Client: The target is a META domain-containing protein from Rhodobacterales, possibly just one domain of it: MKYLICAAALVTLFSGCKKDETVRAYGGGDATWKLVELNGTTFAADATIAFPEKGKITGTGPCNEFASTIEVPYPWFKAGQIQSSRKACPALAAETAYFRALTDATLVEVSDQVMILSNTDGLSLVFKALEQ

The starting minibinder is: GVEELKEYFSEEEVEMFKKVLSEEDLRELVKYRKKLTKANTKEFKVILRLAKRGRISRKYARRNLRGLIEQVAAQ

Predicted starting complex, target first:
């Protein structure tokens, strides 16, 4: 009984202090990231991603700002449903490809100023850290 | 034995398995090696690379590798 009492008291006092194990804690939170390559091809349009808070993804596609979620631990990646405005612009096809690729990514690696999203089916997104 | 993992992994990767995995986990990986695919070996290789570079701890890598071995075994 004493272990249950102590555990319950600790959980109630610190339930909101869960450790961040996502990519954010492993360098992802240190920058806003600009997409520079998609599947080995230069991505000419402006596209970004950031991890501003635990469990949150924000960014910009070529046409729209977007938000999503991330709850899986590093080095795993799983973007929740992407929520974006619905502006059209000349680069909308590139934006669609970017959002689709984010949805399909299952792995993330961060090394210095480079972040790579990938999966086991040949997907690759290469990001560079934006300067401060 | 463990040398049979070289059908799927480089010599360096096999040495990293020896450093990170318990003997029991290593035997399980060898036991189920023929269920390995290109897709799931990529997942192992990402974890090993991060552990080798010091981006994740050896304990954290072992936890993730054990989970992957269990997934392979369950196929």
């Amino acid at each position: 009984m004493k272990y249950l009492i102590c555990a319950a008291a600790l959980v109630t006092l610190f339930s909101g202090c869960k450790k961040d194990e996502t990519v954010r804690a492993y360098g992802g939170g240190d920058a806003t990231w600009k997409l520079v390559e998609l599947n080995g091809t230069t991505f000419a349009a402006d596209a970004t991603i950031a991890f501003p808070e635990k469990g949150k993804i924000t960014g910009t596609g070529p046409c729209n700002e977007f938000a999503s979620t991330i709850e899986v631990p590093y080095p795993w990646f799983k973007a929740g449903q992407i929520q974006s405005s619905r502006k059209a612009c000349p680069a909308l096809a590139a934006e669609t490809a970017y959002f689709r690729a984010l949805t399909d990514a299952t792995l993330v690696e961060v090394s210095d100023q480079v972040m790579i999203l990938s999966n086991t089916d040949g997907l690759s997104l290469v990001f560079k850290a934006l300067e401060q | 034995g463990v040398e049979e993992l070289k059908e799927y992994f480089s010599e360096e990767e096999v040495e990293m398995f020896k450093k990170v995995l318990s003997e029991e986990d290593l035997r399980e990986l060898v036991k189920y090696r023929k269920k390995l695919t290109k897709a799931n070996t990529k997942e192992f290789k990402v974890i090993l690379r991060l552990a080798k570079r010091g981006r994740i701890s050896r304990k954290y890598a072992r936890r993730n590798l054990r989970g992957l071995i269990e997934q392979v075994a369950a196929q």

Consultant: All structures and effects of sequence changes here are computed predictions, not measurements.

Client: Should I expect the binder swaps Arg55Glu and Tyr60His to leave binding intact, or change it?

Consultant: Change it for the worse, by prediction. Loop residue Arg55 only grazes the target, while Tyr60, in helix 5, hydrogen-bonds to the backbone of target Tyr74. The shorter histidine may not reach, but the candidate has no reliable pose to check.

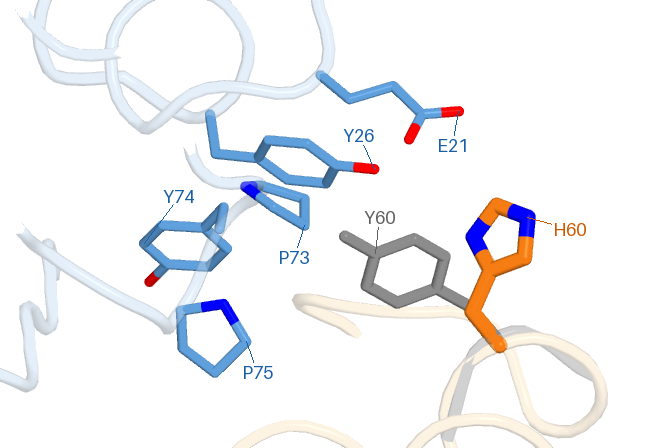
Tyr60His overlaid on the earlier pose near target Tyr26 and Tyr74, with the old side chain gray, the new orange and the target blue. Throughout, dashed lines are the polar contacts of just the one model drawn; the description keeps to bonds found in a majority of the models.

Client: I'm curious whether Ala39Arg with Val46Met holds the target more firmly.

Consultant: No, less firmly in the model, and its placement is uncertain. In helix 4, Ala39 rests against target Thr120, and Val46 against target Pro75 and Glu109. Either longer side chain could crowd its site.

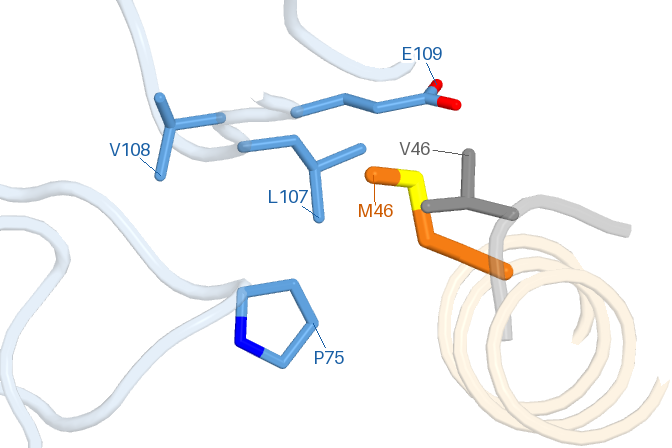
Val46Met beside target Pro75, Leu107 and Glu109.

Client: After Leu68Gln, how well does it bind?

Consultant: Probably less well, the prediction says. Leu68, in helix 5, lies against target Trp76. Glutamine yields no dependable pose, and a polar amide is plausibly a poorer cover for that ring.

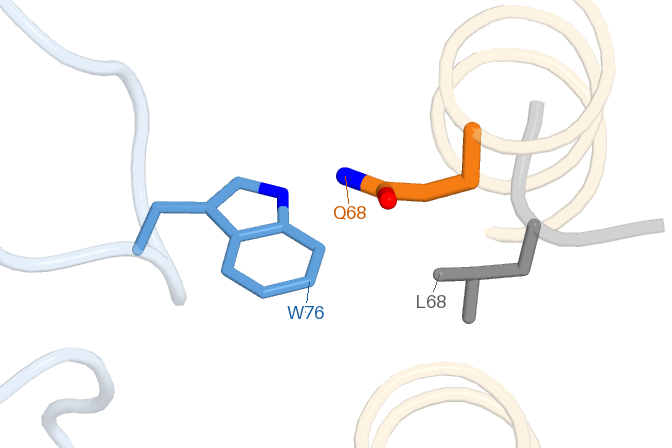
Leu68Gln beside target Trp76.

Client: If we make Arg63Gln, do we lose affinity?

Consultant: Yes, predicted affinity falls. Arg63, also in helix 5, forms a salt bridge with target Glu21. Neutral glutamine cannot supply that charge, which may be why the model finds no clear placement.

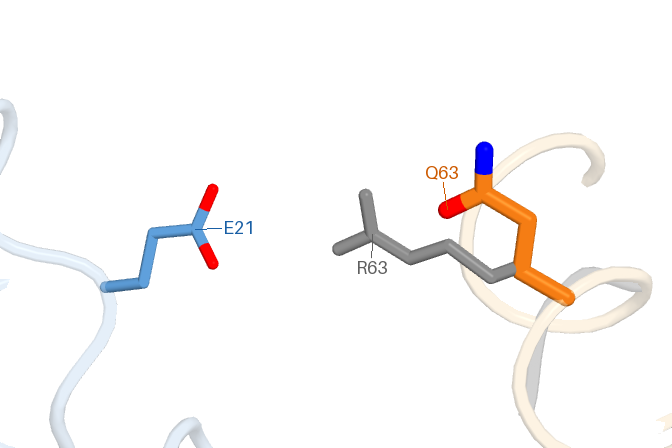
Arg63Gln overlaid on the earlier pose near target Glu21.

Client: Should I expect Leu36Ile with Asn64Leu to change binding?

Consultant: Yes, greatly for the better in the prediction, and this becomes the working design. Loop position 36 makes no lasting target contact either way. In helix 5, Asn64 hydrogen-bonds to target Trp76, whereas leucine just brushes the target from Pro73 to Trp76. Binder Tyr60 gains packing on target Tyr26, and binder Lys42 leaves target Asn119 to bond with the Thr120 backbone. Leucine may suit this ring-rich patch, though neither swap can take sole credit.

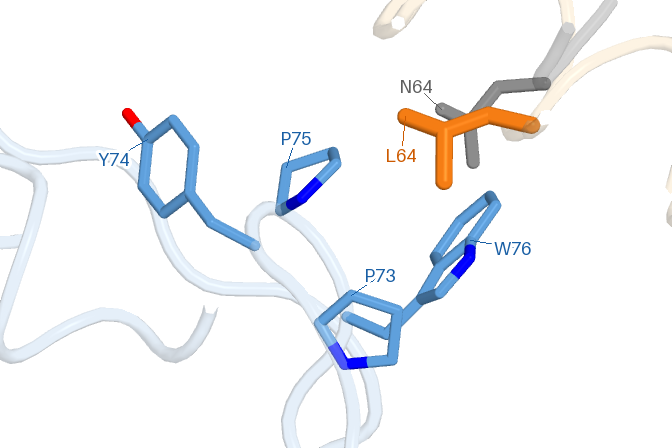
Asn64Leu beside target Pro73, Tyr74, Pro75 and Trp76.

Client: Does Lys42Arg with Leu64Asn give a firmer hold than the working design?

Consultant: No, a far weaker one is predicted, with no trustworthy pose. Asparagine undoes the swap at 64, while arginine's broad tip may fit poorly where Lys42, in helix 4, meets the backbone of target Thr120.

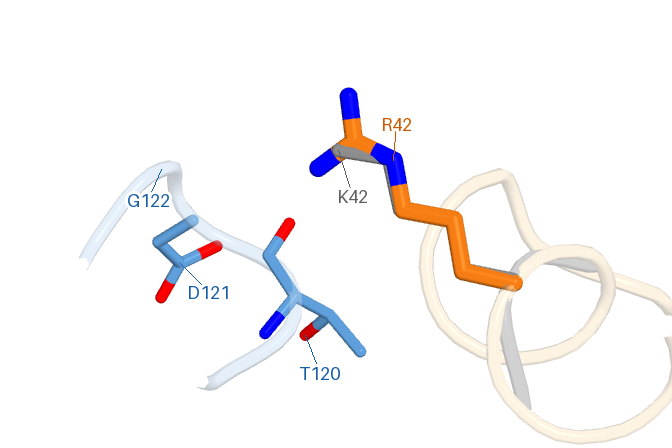
Lys42Arg overlaid on the earlier pose near target Thr120 and Asp121.

Client: How well does it bind after Lys42Leu and Arg49Phe?

Consultant: Probably much less well, as the model cannot place it with confidence. These hydrophobic side chains can make neither Lys42's hydrogen bond to target Thr120 nor the salt bridge from Arg49, in helix 4, to target Glu109.

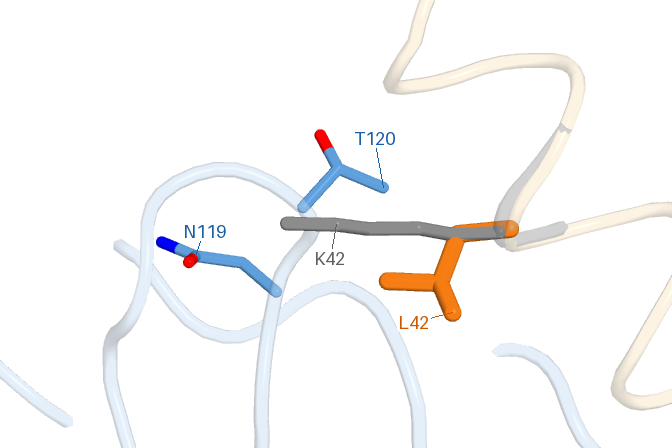
Lys42Leu overlaid on the earlier pose near target Asn119 and Thr120.

Client: Do Ile47Tyr and Ile56Val cost us affinity?

Consultant: Yes, predicted affinity drops sharply. Ile47, in helix 4, touches target Trp76, and loop residue Ile56 nestles against target Tyr26 and Tyr74. Tyrosine may be too bulky, or valine too short; no convincing pose emerges to settle it.

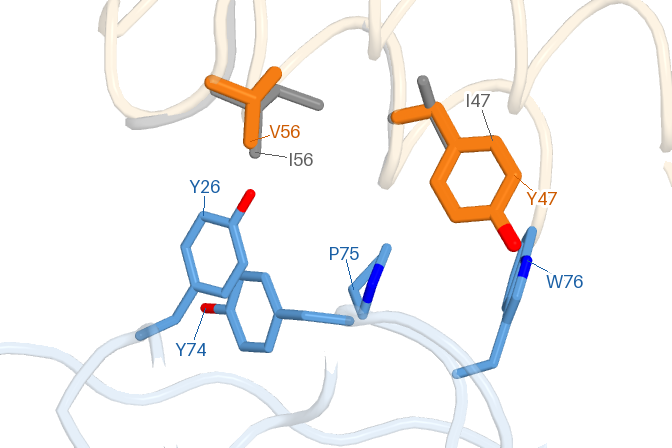
Ile47Tyr and Ile56Val overlaid on the earlier pose near target Tyr26, Tyr74 and Trp76.

Client: Would Ala39Asp leave binding intact?

Consultant: No, the prediction is much worse, and the pose is unresolved. Alanine's methyl sits against target Thr120. Aspartate adds bulk and a negative charge near target Asp121, so crowding or repulsion could be responsible.

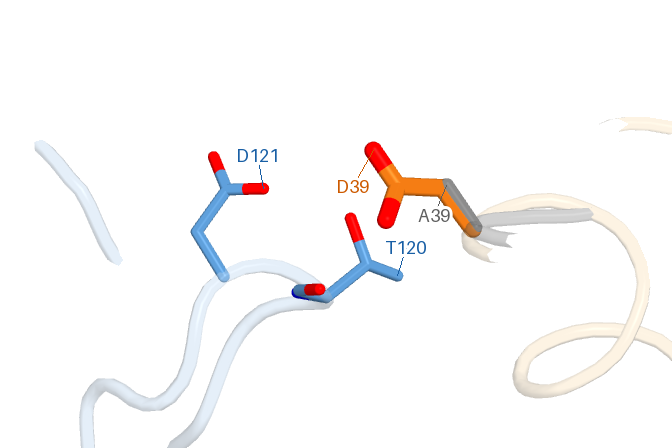
Ala39Asp overlaid on the earlier pose near target Thr120 and Asp121.

Client: I'd like to know whether Leu50Asn with Arg55Trp tightens the grip.

Consultant: No, the modelled grip is far weaker. Leu50, in helix 4, packs against target Pro75; asparagine instead touches target Tyr74 and hydrogen-bonds to it and Glu109. Arg55 in the working design bonds to target Ser111 and the Val110 backbone, whereas tryptophan merely leans on Ser111. Binder Lys42 also shifts back to target Asn119. The new bonds apparently fail to repay what is lost.

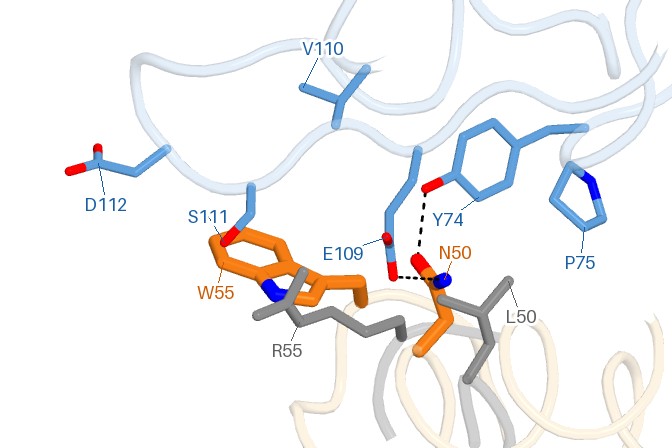
Arg55Trp and Leu50Asn among target Tyr74, Pro75, Glu109, Val110 and Ser111.

Client: After Val46Tyr, how does it bind?

Consultant: Far less well, according to the model, with no secure pose. Valine fits against target Pro75. Methionine here was also part of a weaker candidate, so I suspect there is little room.

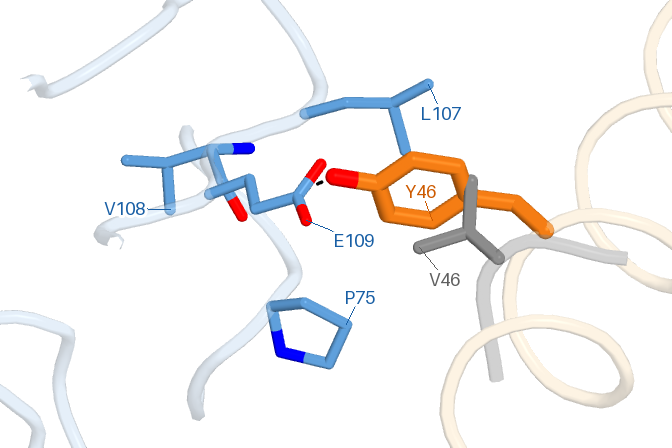
Val46Tyr beside target Pro75, Leu107 and Glu109.

Client: If we make Met16Val and Phe44Met, does affinity fall?

Consultant: No, predicted affinity rises, and both join the working design. Position 16 in helix 2 and position 44 in helix 4 have no steady contact with the target, before or after. Contacts don't explain the gain, though the binder's own packing might.

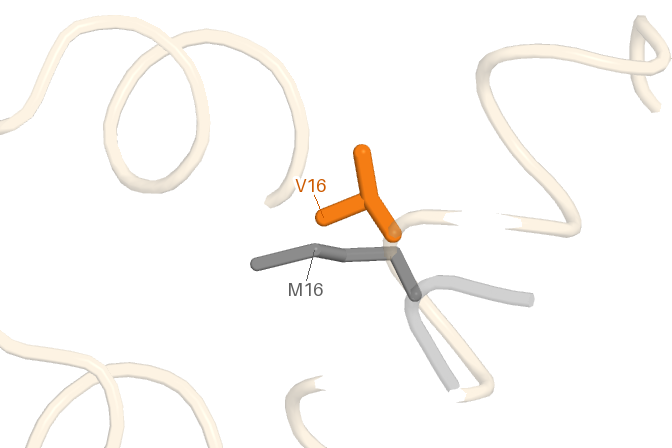
Met16Val, with no target residue close enough to draw.

Client: What should I expect from Leu50Lys with Tyr60Phe?

Consultant: A large predicted loss, without a credible pose. Lysine puts a charge where Leu50 covers target Tyr74 and Pro75. Phenylalanine keeps a ring that could meet target Tyr26, but lacks the hydroxyl for bonding to the Tyr74 backbone. Either could matter.

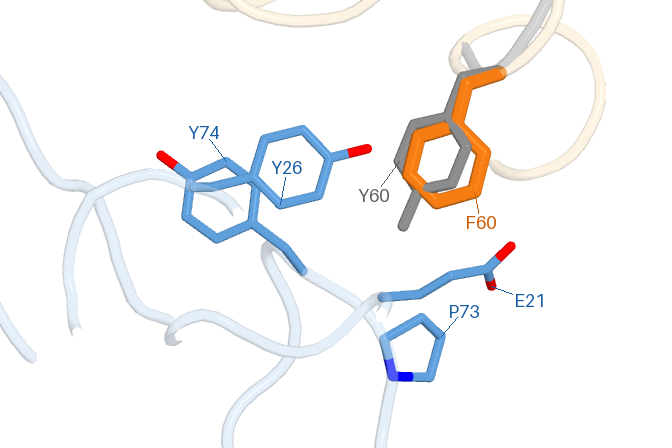
Tyr60Phe overlaid on the earlier pose near target Tyr26 and Tyr74.

Client: Is the target held more firmly with Arg49Asp and Leu68Tyr?

Consultant: No, much less firmly in the prediction, and the arrangement is uncertain. Aspartate turns the salt bridge with target Glu109 into likely repulsion, and tyrosine may not fit where leucine meets target Trp76.

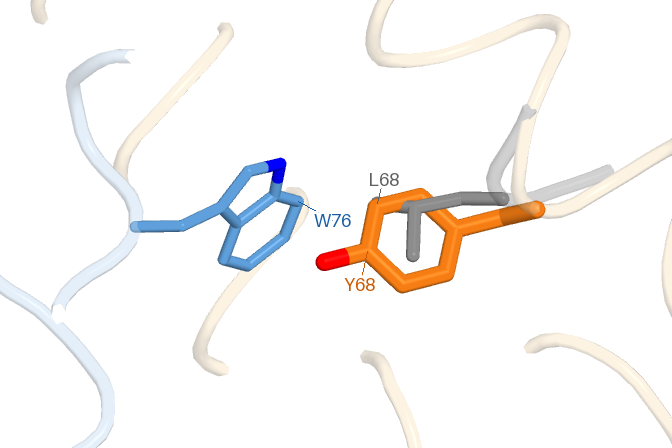
Leu68Tyr overlaid on the earlier pose near target Trp76.

Client: How is binding after Ile36Leu and Gln71Glu?

Consultant: Probably weaker, by the model. Neither loop position 36 nor position 71 in helix 5 keeps contact with the target in either form, so the interface offers no explanation. Reverting 36 may matter, but so may the added charge.

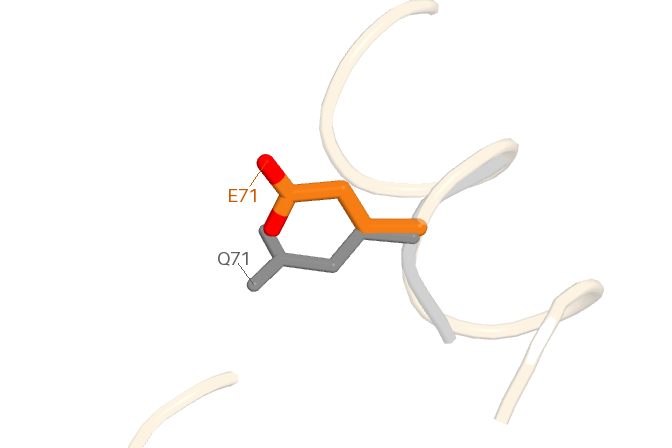
Gln71Glu, with no target residue close enough to draw.

Client: Do we lose affinity with Lys42Glu and Arg49Met?

Consultant: Yes, predicted affinity falls steeply, and no stable placement emerges. Lys42 currently bonds to the backbone of target Asn119, and glutamate cannot donate that hydrogen bond. Methionine gives up the charge pairing with target Glu109.

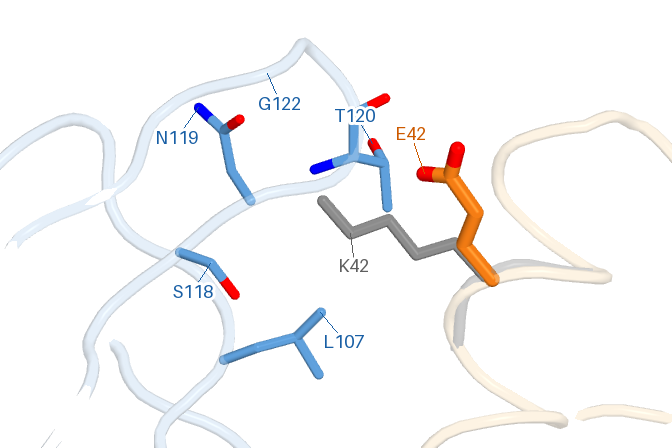
Lys42Glu overlaid on the earlier pose near target Asn119 and Thr120.

Client: Should I expect Ile47Val to leave binding intact, or change it?

Consultant: Change it for the better, by prediction, so the working design takes it on. Valine still touches target Trp76, while binder Leu64 now packs on that ring and binder Tyr60 on target Glu21. Trimming a methyl group may let helix 5 settle closer.

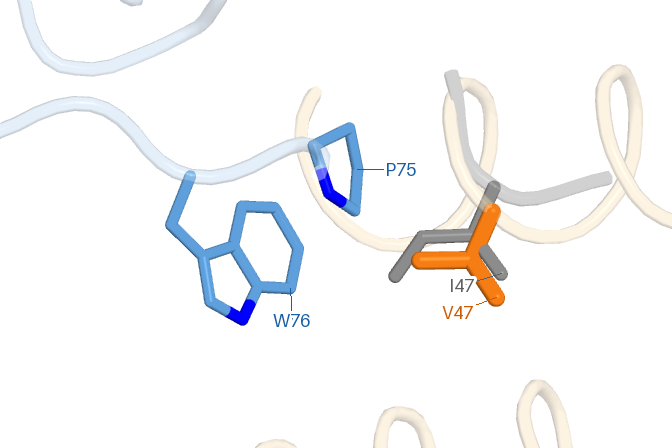
Ile47Val beside target Pro75 and Trp76.

Client: I'm curious whether Tyr60Leu makes the hold firmer.

Consultant: No, it is predicted to be far weaker, with no reliable pose. Tyr60 packs against target Glu21, Tyr26 and Tyr74 and bonds to the Tyr74 backbone. Leucine has neither ring nor hydroxyl. Histidine and phenylalanine also appeared in weaker candidates, consistent with a need for tyrosine's reach and hydroxyl.

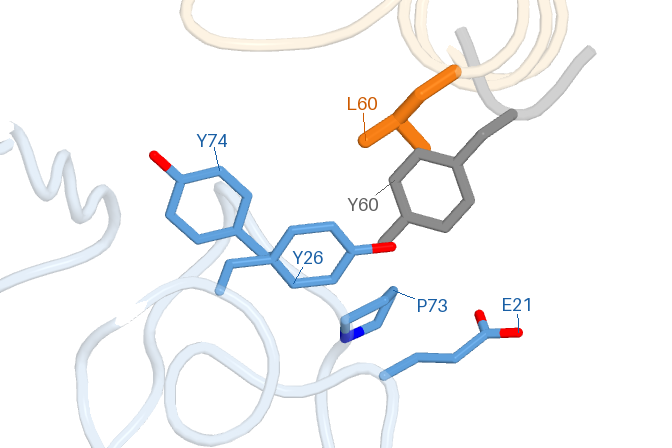
Tyr60Leu beside target Glu21, Tyr26 and Tyr74.

Client: Which design comes out best?

Consultant: The one carrying Met16Val, Leu36Ile, Phe44Met, Ile47Val and Asn64Leu. It has a confidently modelled interface and far better predicted binding than the start: GVEELKEYFSEEEVEVFKKVLSEEDLRELVKYRKKITKANTKEMKVVLRLAKRGRISRKYARRLLRGLIEQVAAQ

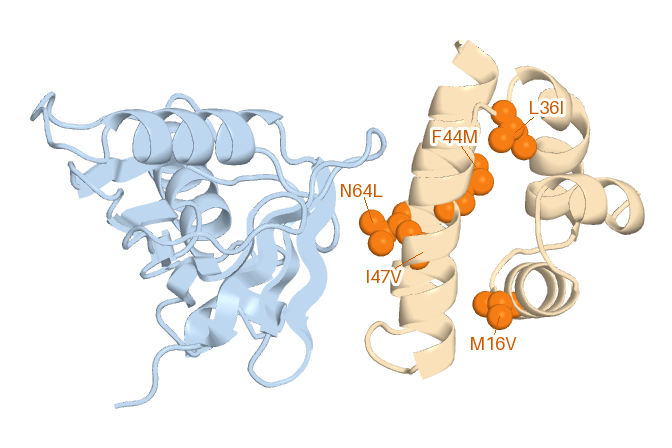
The final complex, with the target pale blue, the binder pale orange and side chains that differ from the start as orange spheres.

Client: So what does this target want from a binder?

Consultant: The predictions favor compact hydrophobic side chains against its Tyr74, Pro75 and Trp76 loop, supplied by binder Val46, Val47, Leu50, Ile56, Leu64 and Leu68. They also favor tyrosine at binder 60, bridging target Tyr26 and Tyr74, and a small alanine at binder 39, which joins binder Glu43 against target Thr120.

Around that patch, they favor positive charges: binder Arg63 for target Glu21, binder Arg49 for target Glu109, and binder Lys42 and Arg55 for backbone hydrogen bonds near target Thr120 and Val110. Support for 42, 49, 50, 55, 56 and 64 is less direct, since those only change in pairs.

They argue against bulky rings at binder 46 and probably 47, aspartate at 39, polar replacements for the packing leucines, and removing the salt bridges or Tyr60.